Designing a minibinder against a bacterial DUF5655 protein

The target is a bacterial protein containing a DUF5655 domain. Its binding site spans several strands and the adjoining loops, which a 66-residue minibinder faces with two helices. All structures and binding effects here are computed, not measured.

Target sequence: MGNHVEIETFIDQWPESSNGCQAVFSRLYDFLKRLSGTRIEFHARPGITYSLRGVPQNDSHYPLFVMIDVIDDQPRWLSVCFYEQLVNDAEGRGDTVPGGLLGEDGLCFDVESEDEELIHYLMQLIAEACEAVGE

Starting binder: EEEEEEEIIELLMILLKMLMRFARGSGGDDPKGIIYSIKKAIRFLRAMLYKIDAEEEEEERRRRRR

Predicted structure:
């Protein structure tokens, strides 16, 4: 599929940076590919924002279960967003963004480094959201 | 008119990204308010752009159903 090749090209062409966000984006993408009952969308506004989205394959109340955005290019950093209803942010690490998830309120996390604890936490939330969106 | 609004939002996002780079490079001191405030502004503008995208996707869906 063209979308899949586009994502891989985007990762391959990542600007040089010491913050490790290329690796994080790639790991989250690989994680999304392993989730069942879902598909992946990539929405790009070159020079502005790049949005990787985990989407339920069947009709759902929610149009997506996770949005992973690349916000800037110097350096690139990530914003990972969920609908609050799909996840339990038990550690209170996210920020609520009014209207920040396709017109609805979102719960968003910034990733600016290869922070293993945060990445593990986010992967747990992604899995929770994926299960919840399927109900 | 939506095209003009969209262009303005994109320009503001570019400006805020430049401002954030300046704030990070101008001193070792981040008073917690400046970088955080810029990130919040960027998230707000991103939400506006994505709302426009969602409206366009809904229109495209309607057209496919004939």

Each trial mutates the binder and is compared with the baseline, the best design so far.

Trial 1. Binder R24 in helix 1 and K39 in helix 2 form salt bridges to target E112, and K39 also meets target D110 and W77. Are R24T and K39S a good or a bad idea for binding?

Result: A bad idea; predicted binding drops, and the binder has no reliable placement. Short, neutral side chains probably cannot replace the charge pairs at this acidic patch.

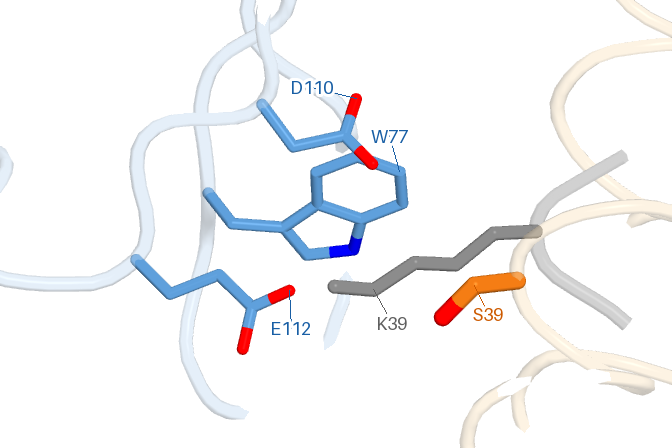
K39S near target W77, D110 and E112, with the old side chain gray, the new one orange and target residues blue. Each close-up shows one of several predicted models, with close polar atoms joined by dashes; some don't hold up in repeat predictions, and the text doesn't count them.

Trial 2. Binder M20 in helix 1 touches target W77. In helix 2, R43 pairs with target D95 and D110, and R46 with target D69. How do M20L, R43F and R46T change predicted affinity?

Result: It rises sharply, and this becomes the baseline. L20 stays on target W77, T46 rests on target D69, and F43 lies against target S79, D95, C108, F109 and D110. Burying a ring may be worth more than the lost salt bridges, though the three mutations share the credit.

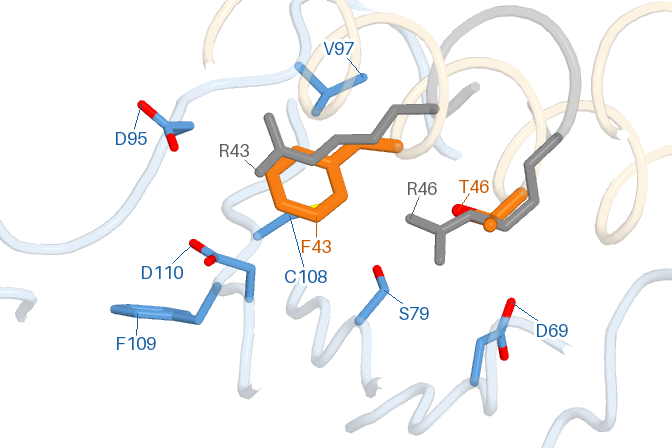
R43F and R46T beside target D69, S79, D95, C108, F109 and D110.

Trial 3. Binder I14 in helix 1 touches target I48, A47 in helix 2 touches target G100, and R65 makes no lasting contact. What do I14L, A47L and R65G mean for binding?

Result: Essentially unaltered predicted binding, so the baseline stays. L14 still meets target I48, and L47 reaches a largely nonpolar pocket of target M67, C81, V97, G100 and L101. The contacts do not explain why this brings no gain.

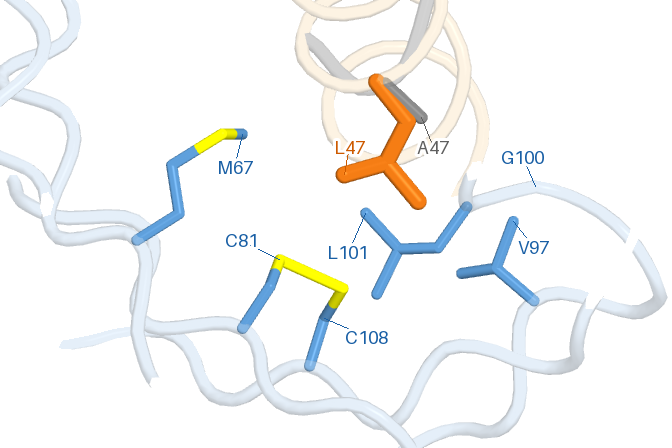
A47L among target M67, C81, V97, G100 and L101.

Trial 4. Binder K17 in helix 1 hydrogen-bonds to the backbone of target G47 and D72, and R24 pairs with target E112. Binder Y50 in helix 2 touches target L64, M67, L101 and L102 and hydrogen-bonds to target Y83. Do K17M, R24E and Y50F strengthen binding?

Result: No, predicted binding gets much weaker. M17 and F50 still pack but lose their hydrogen bonds, while E24 puts a negative charge beside target E112. That repulsion is a plausible contributor.

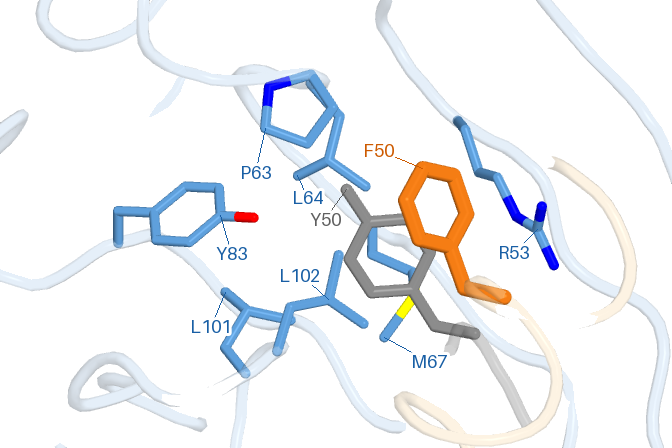
Y50F near target L64, M67, Y83 and L102.

Trial 5. Binder L20 touches target W77, while in helix 2 L49 touches target R45 and K51 touches target L102. Are L20F, L49M and K51R a good or a bad idea?

Result: A bad idea; predicted affinity falls. Each keeps its partner, and M49 adds target I48. The contacts offer no clear cause, though the bulkier ring or longer chains may fit less well.

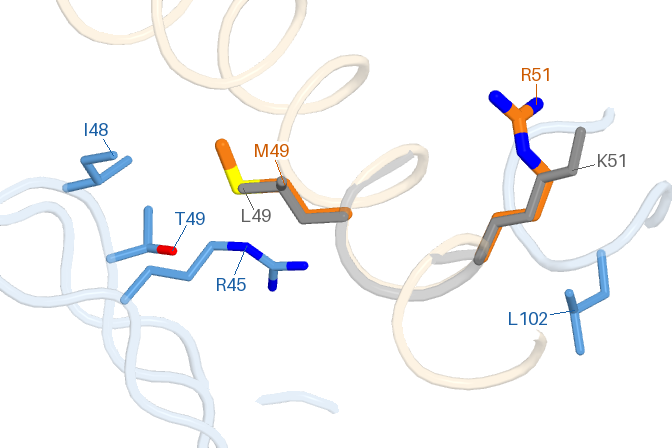
L49M and K51R beside target R45, I48 and L102.

Trial 6. Binder I8 in helix 1 has no regular target partner, and Y50 lies against target L64, M67, L101 and L102. How do I8E and Y50L change predicted affinity?

Result: It holds steady, and neither is kept. L50 touches target R53, L64, M67 and L102, without the hydrogen bond to target Y83. Nonpolar packing seems sufficient here.

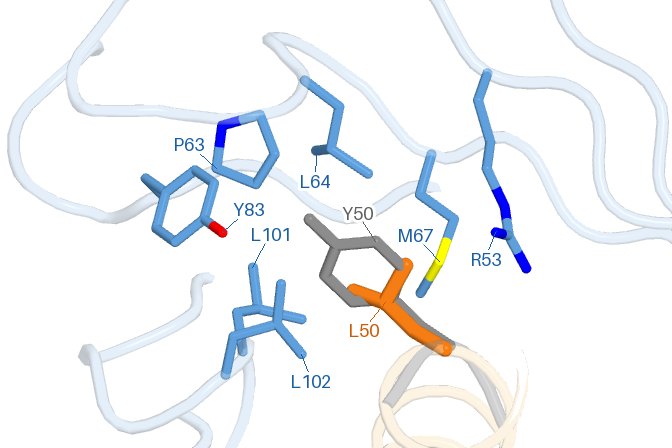
Y50L near target R53, L64, M67 and L102.

Trial 7. Binder D30, in the loop between the helices, has no stable target contact, and A47 touches target G100. What do D30N and A47L mean for binding?

Result: No real change in predicted binding, and the baseline stands. L47 enters the same pocket as in trial 3, suggesting that filling it is not enough by itself.

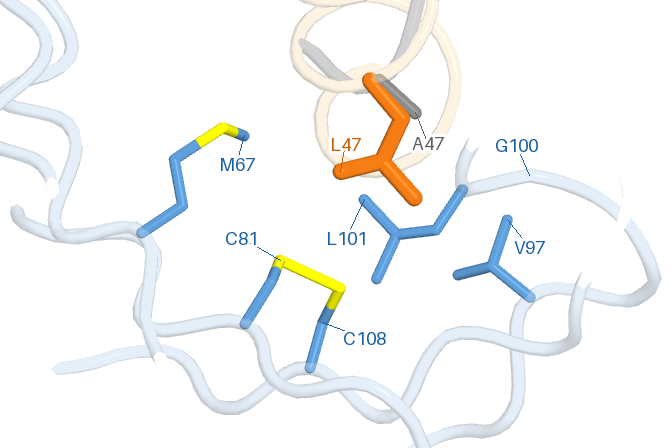
A47L beside target M67, C81, V97 and L101.

Trial 8. Binder A47 touches target G100, and A54, farther along helix 2, only grazes target L102. Do A47L and A54L strengthen binding?

Result: Yes, predicted binding strengthens, and both enter the baseline. L47 fills its pocket and L54 settles against target L102. Since earlier variants with A47L were neutral, the added nonpolar contact at 54 probably makes the difference, alone or together with L47.

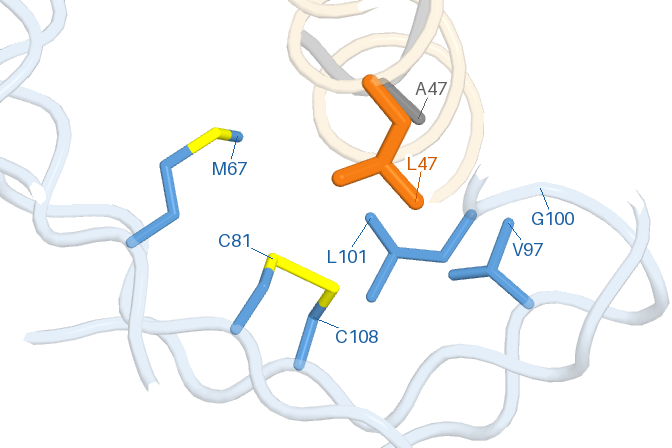
A47L facing target M67, C81, V97, G100 and L101.

Trial 9. Binder R24 pairs with target E112, and K51 touches target L102. Binder D53 in helix 2 hydrogen-bonds to target H43 and pairs with target R45 and R53. Are R24L, K51R and D53T a good or a bad idea?

Result: A bad idea; predicted binding drops steeply, and no dependable complex emerges. Removing salt bridges at two separate patches is the likely cause.

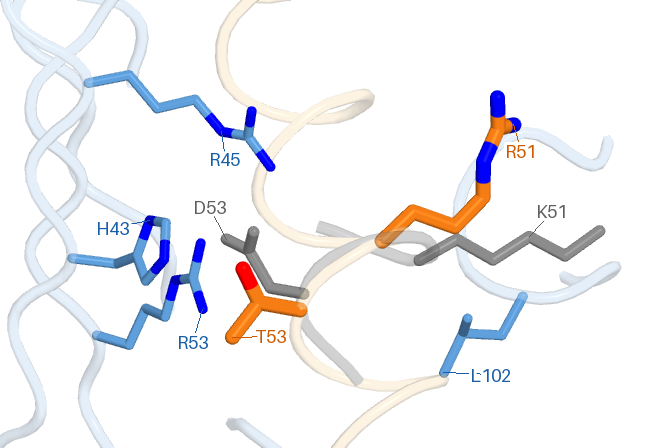
D53T and K51R laid onto the earlier design's pose, near target H43, R45, R53 and L102.

Trial 10. Binder F43 lies against target S79, D95, C108, F109 and D110, and Y50 against target R53, L64, M67, L101 and L102. How do F43R and Y50F change predicted affinity?

Result: It falls. R43 restores salt bridges to target D95 and D110, but neighboring binder F44 loses target V97 and G100. F50 keeps the tyrosine's packing, so the evidence points toward position 43 preferring phenylalanine, without isolating it.

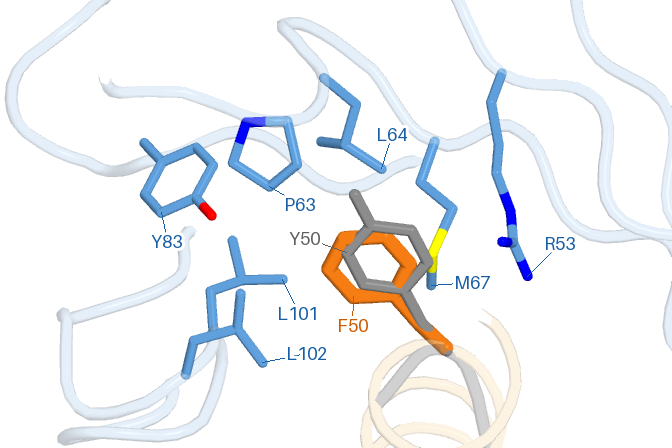
Y50F among target R53, P63, L64, M67, L101 and L102.

Trial 11. In helix 2, binder K39 pairs with target D110 and E112, K40 brushes target T96, and L54 touches target L102. What do K39P, K40E and L54R mean for binding?

Result: Greatly reduced predicted binding, with the binder's position uncertain. Proline removes the salt bridges and may distort the helix, glutamate adds negative charge near an acidic surface, and arginine replaces a nonpolar contact. Any could contribute.

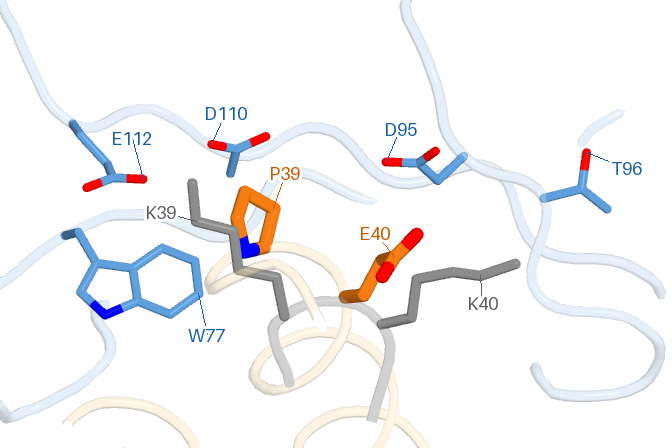
K39P and K40E laid onto the earlier design's pose, near target W77, T96, D110 and E112.

Trial 12. Binder K17 bonds to the backbone of target G47 and D72, K39 pairs with target D110 and E112, and F43 packs around target C108. Do K17F, K39Y and F43L strengthen binding?

Result: No, predicted binding is far weaker, and the model finds no convincing arrangement. Aromatic rings cannot reproduce the lysines' charged contacts, and leucine may cover less of the surface under F43.

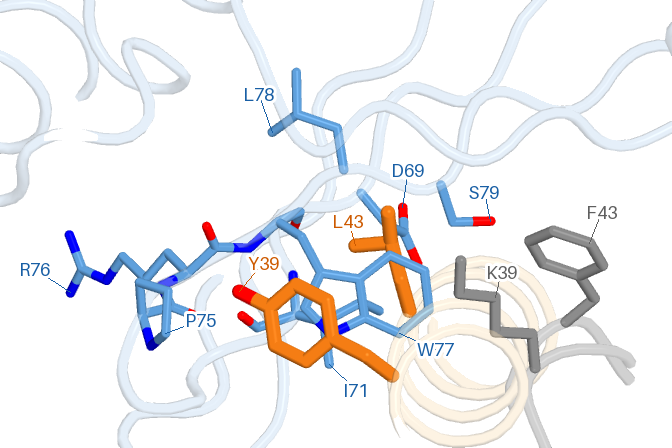
F43L and K39Y laid onto the earlier design's pose, near target I71, W77 and S79.

Trial 13. Binder I14 touches target I48, and L49 touches target R45. Are I14V and L49I a good or a bad idea?

Result: Neither, really. Predicted binding holds steady, and the baseline is retained. V14 hardly reaches target I48, while I49 keeps target R45. Both positions appear to tolerate small aliphatic changes.

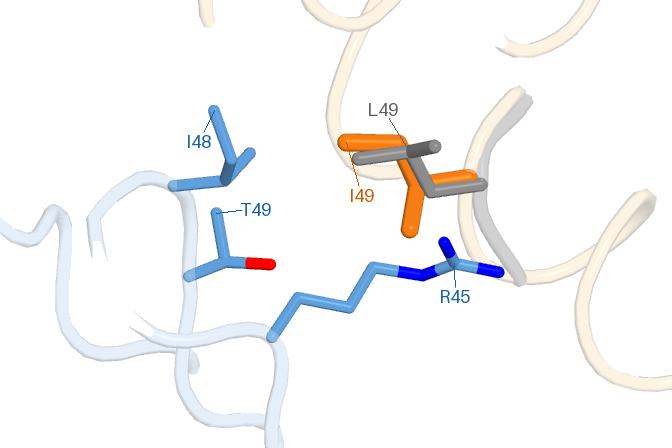
L49I beside target R45, I48 and T49.

Trial 14. Binder R24 pairs with target E112, and Y50 sits against target R53, L64, M67, L101 and L102. How do R24K and Y50W change predicted affinity?

Result: It falls sharply. K24 preserves the salt bridge, but W50 shifts toward target H43, R45, T49 and D69, leaving the target leucines. Binder M13 and K17 also lose target I71. Tryptophan may be too large for the original spot.

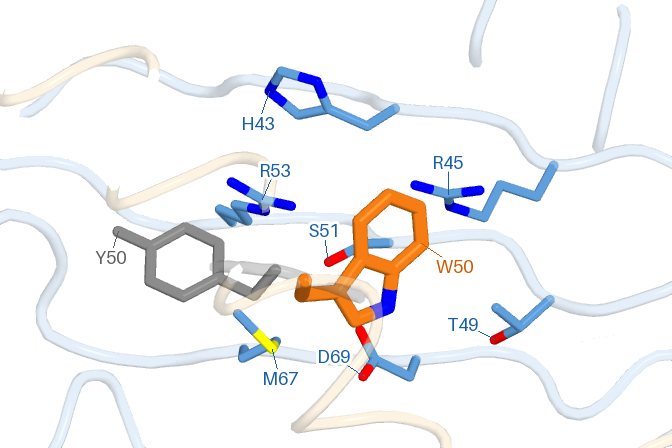
Y50W near target H43, R45, T49, M67 and D69.

Trial 15. Binder R24 pairs with target E112, L47 occupies the pocket by target M67 and V97, and D53 engages target H43, R45 and R53. What do R24H, L47W and D53E mean for binding?

Result: Reduced predicted binding. H24 scarcely reaches target E112, W47 trades target G100 and L101 for Y83, D105 and G106, and E53 keeps its salt bridges. The missing charge pair at 24 or an overfilled pocket could be responsible.

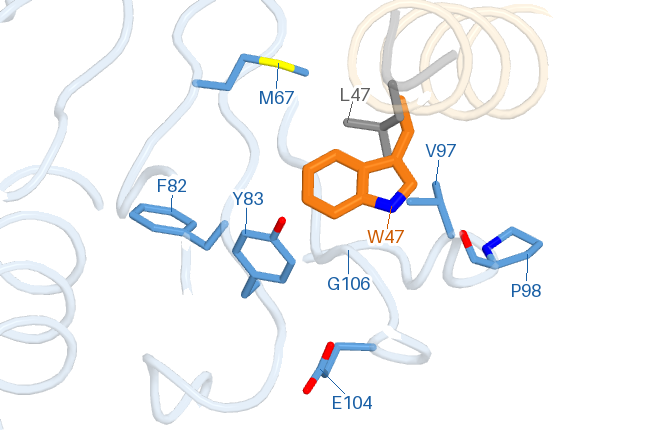
L47W beside target M67, Y83, V97 and G106.

Trial 16. Binder E10 in helix 1 pairs with target R45 and touches target I48, while D53 engages target H43, R45 and R53. Do E10Y and D53E strengthen binding?

Result: No, predicted binding weakens greatly. Y10 keeps target I48 but loses the salt bridge, and E53 keeps both arginines but loses target H43. Other helix 1 contacts with target I48 and I71 disappear, suggesting that E10 helps seat this helix.

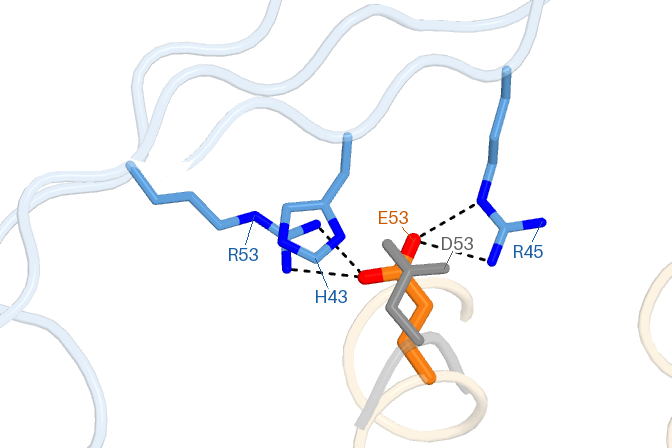
D53E facing target H43, R45 and R53.

Trial 17. Binder E1, at the start of the chain, makes no lasting contact, I14 touches target I48, and Y50 meets target R53, L64, M67, L101 and L102. Are E1S, I14L and Y50L a good or a bad idea?

Result: A good idea; predicted affinity rises, and all three join the baseline. L14 keeps target I48, and L50 touches target R53, L64 and M67. Both appeared in neutral variants earlier, and the contacts do not explain the gain. A smaller residue at 50 may fit better now that L47 and L54 flank it.

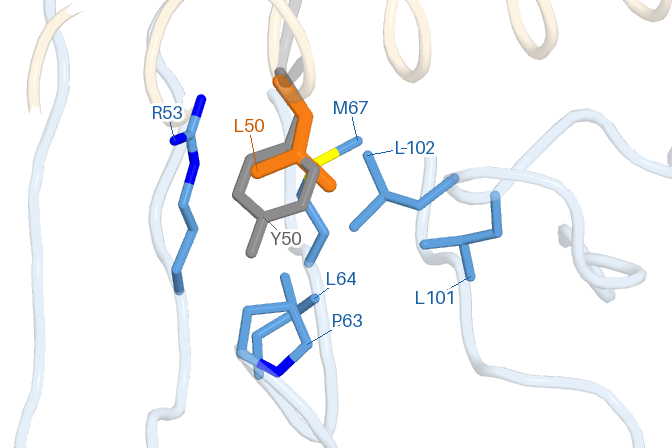
Y50L among target R53, L64, M67, L101 and L102.

Trial 18. In helix 1, binder M13 touches target I48 and I71, R21 pairs with target D73, and R24 with target E112. How do M13T, R21K and R24E change predicted affinity?

Result: It drops steeply. T13 loses target I71, K21 gives up its salt bridge and only skims target Q74, and E24 faces the like charge of target E112. Together these probably loosen helix 1.

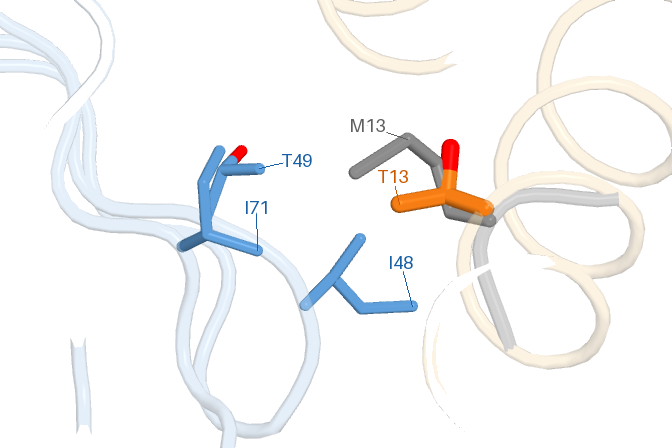
M13T near target I48, T49 and I71.

Trial 19. Binder F43 lies on target S79, C108, F109 and D110, T46 touches target D69, and L47 fills the pocket by target M67 and V97. What do F43Y, T46K and L47R mean for binding?

Result: Much reduced predicted binding. Y43 gains a hydrogen bond to target D110 and K46 a salt bridge to target D69, but R47 retains only target G100, and binder F44 loses target V97 and G100. The new polar contacts apparently cannot repay the lost nonpolar packing.

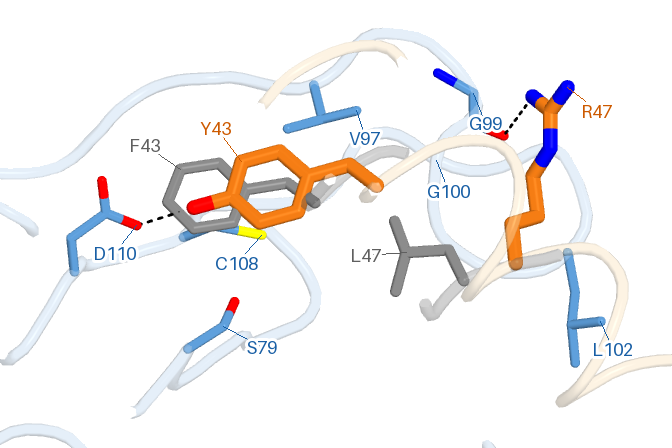
F43Y and L47R near target S79, V97, G100, C108 and D110.

The best design overall comes from trial 17 and carries E1S, I14L, M20L, R43F, R46T, A47L, Y50L and A54L. Its interface is modelled with confidence, and its predicted binding is far better than the starting binder's.

Final binder: SEEEEEEIIELLMLLLKMLLRFARGSGGDDPKGIIYSIKKAIFFLTLMLLKIDLEEEEEERRRRRR

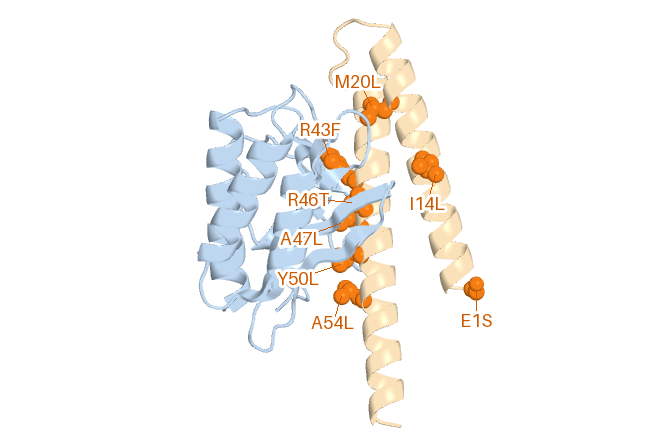
The final complex, with the target pale blue, the binder pale orange and side chains that differ from the start as orange spheres.

For this target, the predictions favor a nonpolar face on binder helix 2: phenylalanine at 43 against target C108 and F109, leucine at 47 in the pocket by target M67 and V97, leucine at 50 on target L64, and leucine at 54 on target L102. A small threonine serves at 46, while binder M13, L14 and L20 cover target I48, I71 and W77.

Around this packing, they favor complementary charges: binder R24 and K39 for target E112 and D110, R21 for target D73, E10 for target R45, and D53 for target R45 and R53. Binder K17 supplies hydrogen bonds to the target backbone.

The predictions disfavor removing those charges, placing an acid at binder position 24, putting arginine at 43, 47 or 54, and using tryptophan at 47 or 50. Because every trial combines mutations, these preferences are inferences from patterns across variants.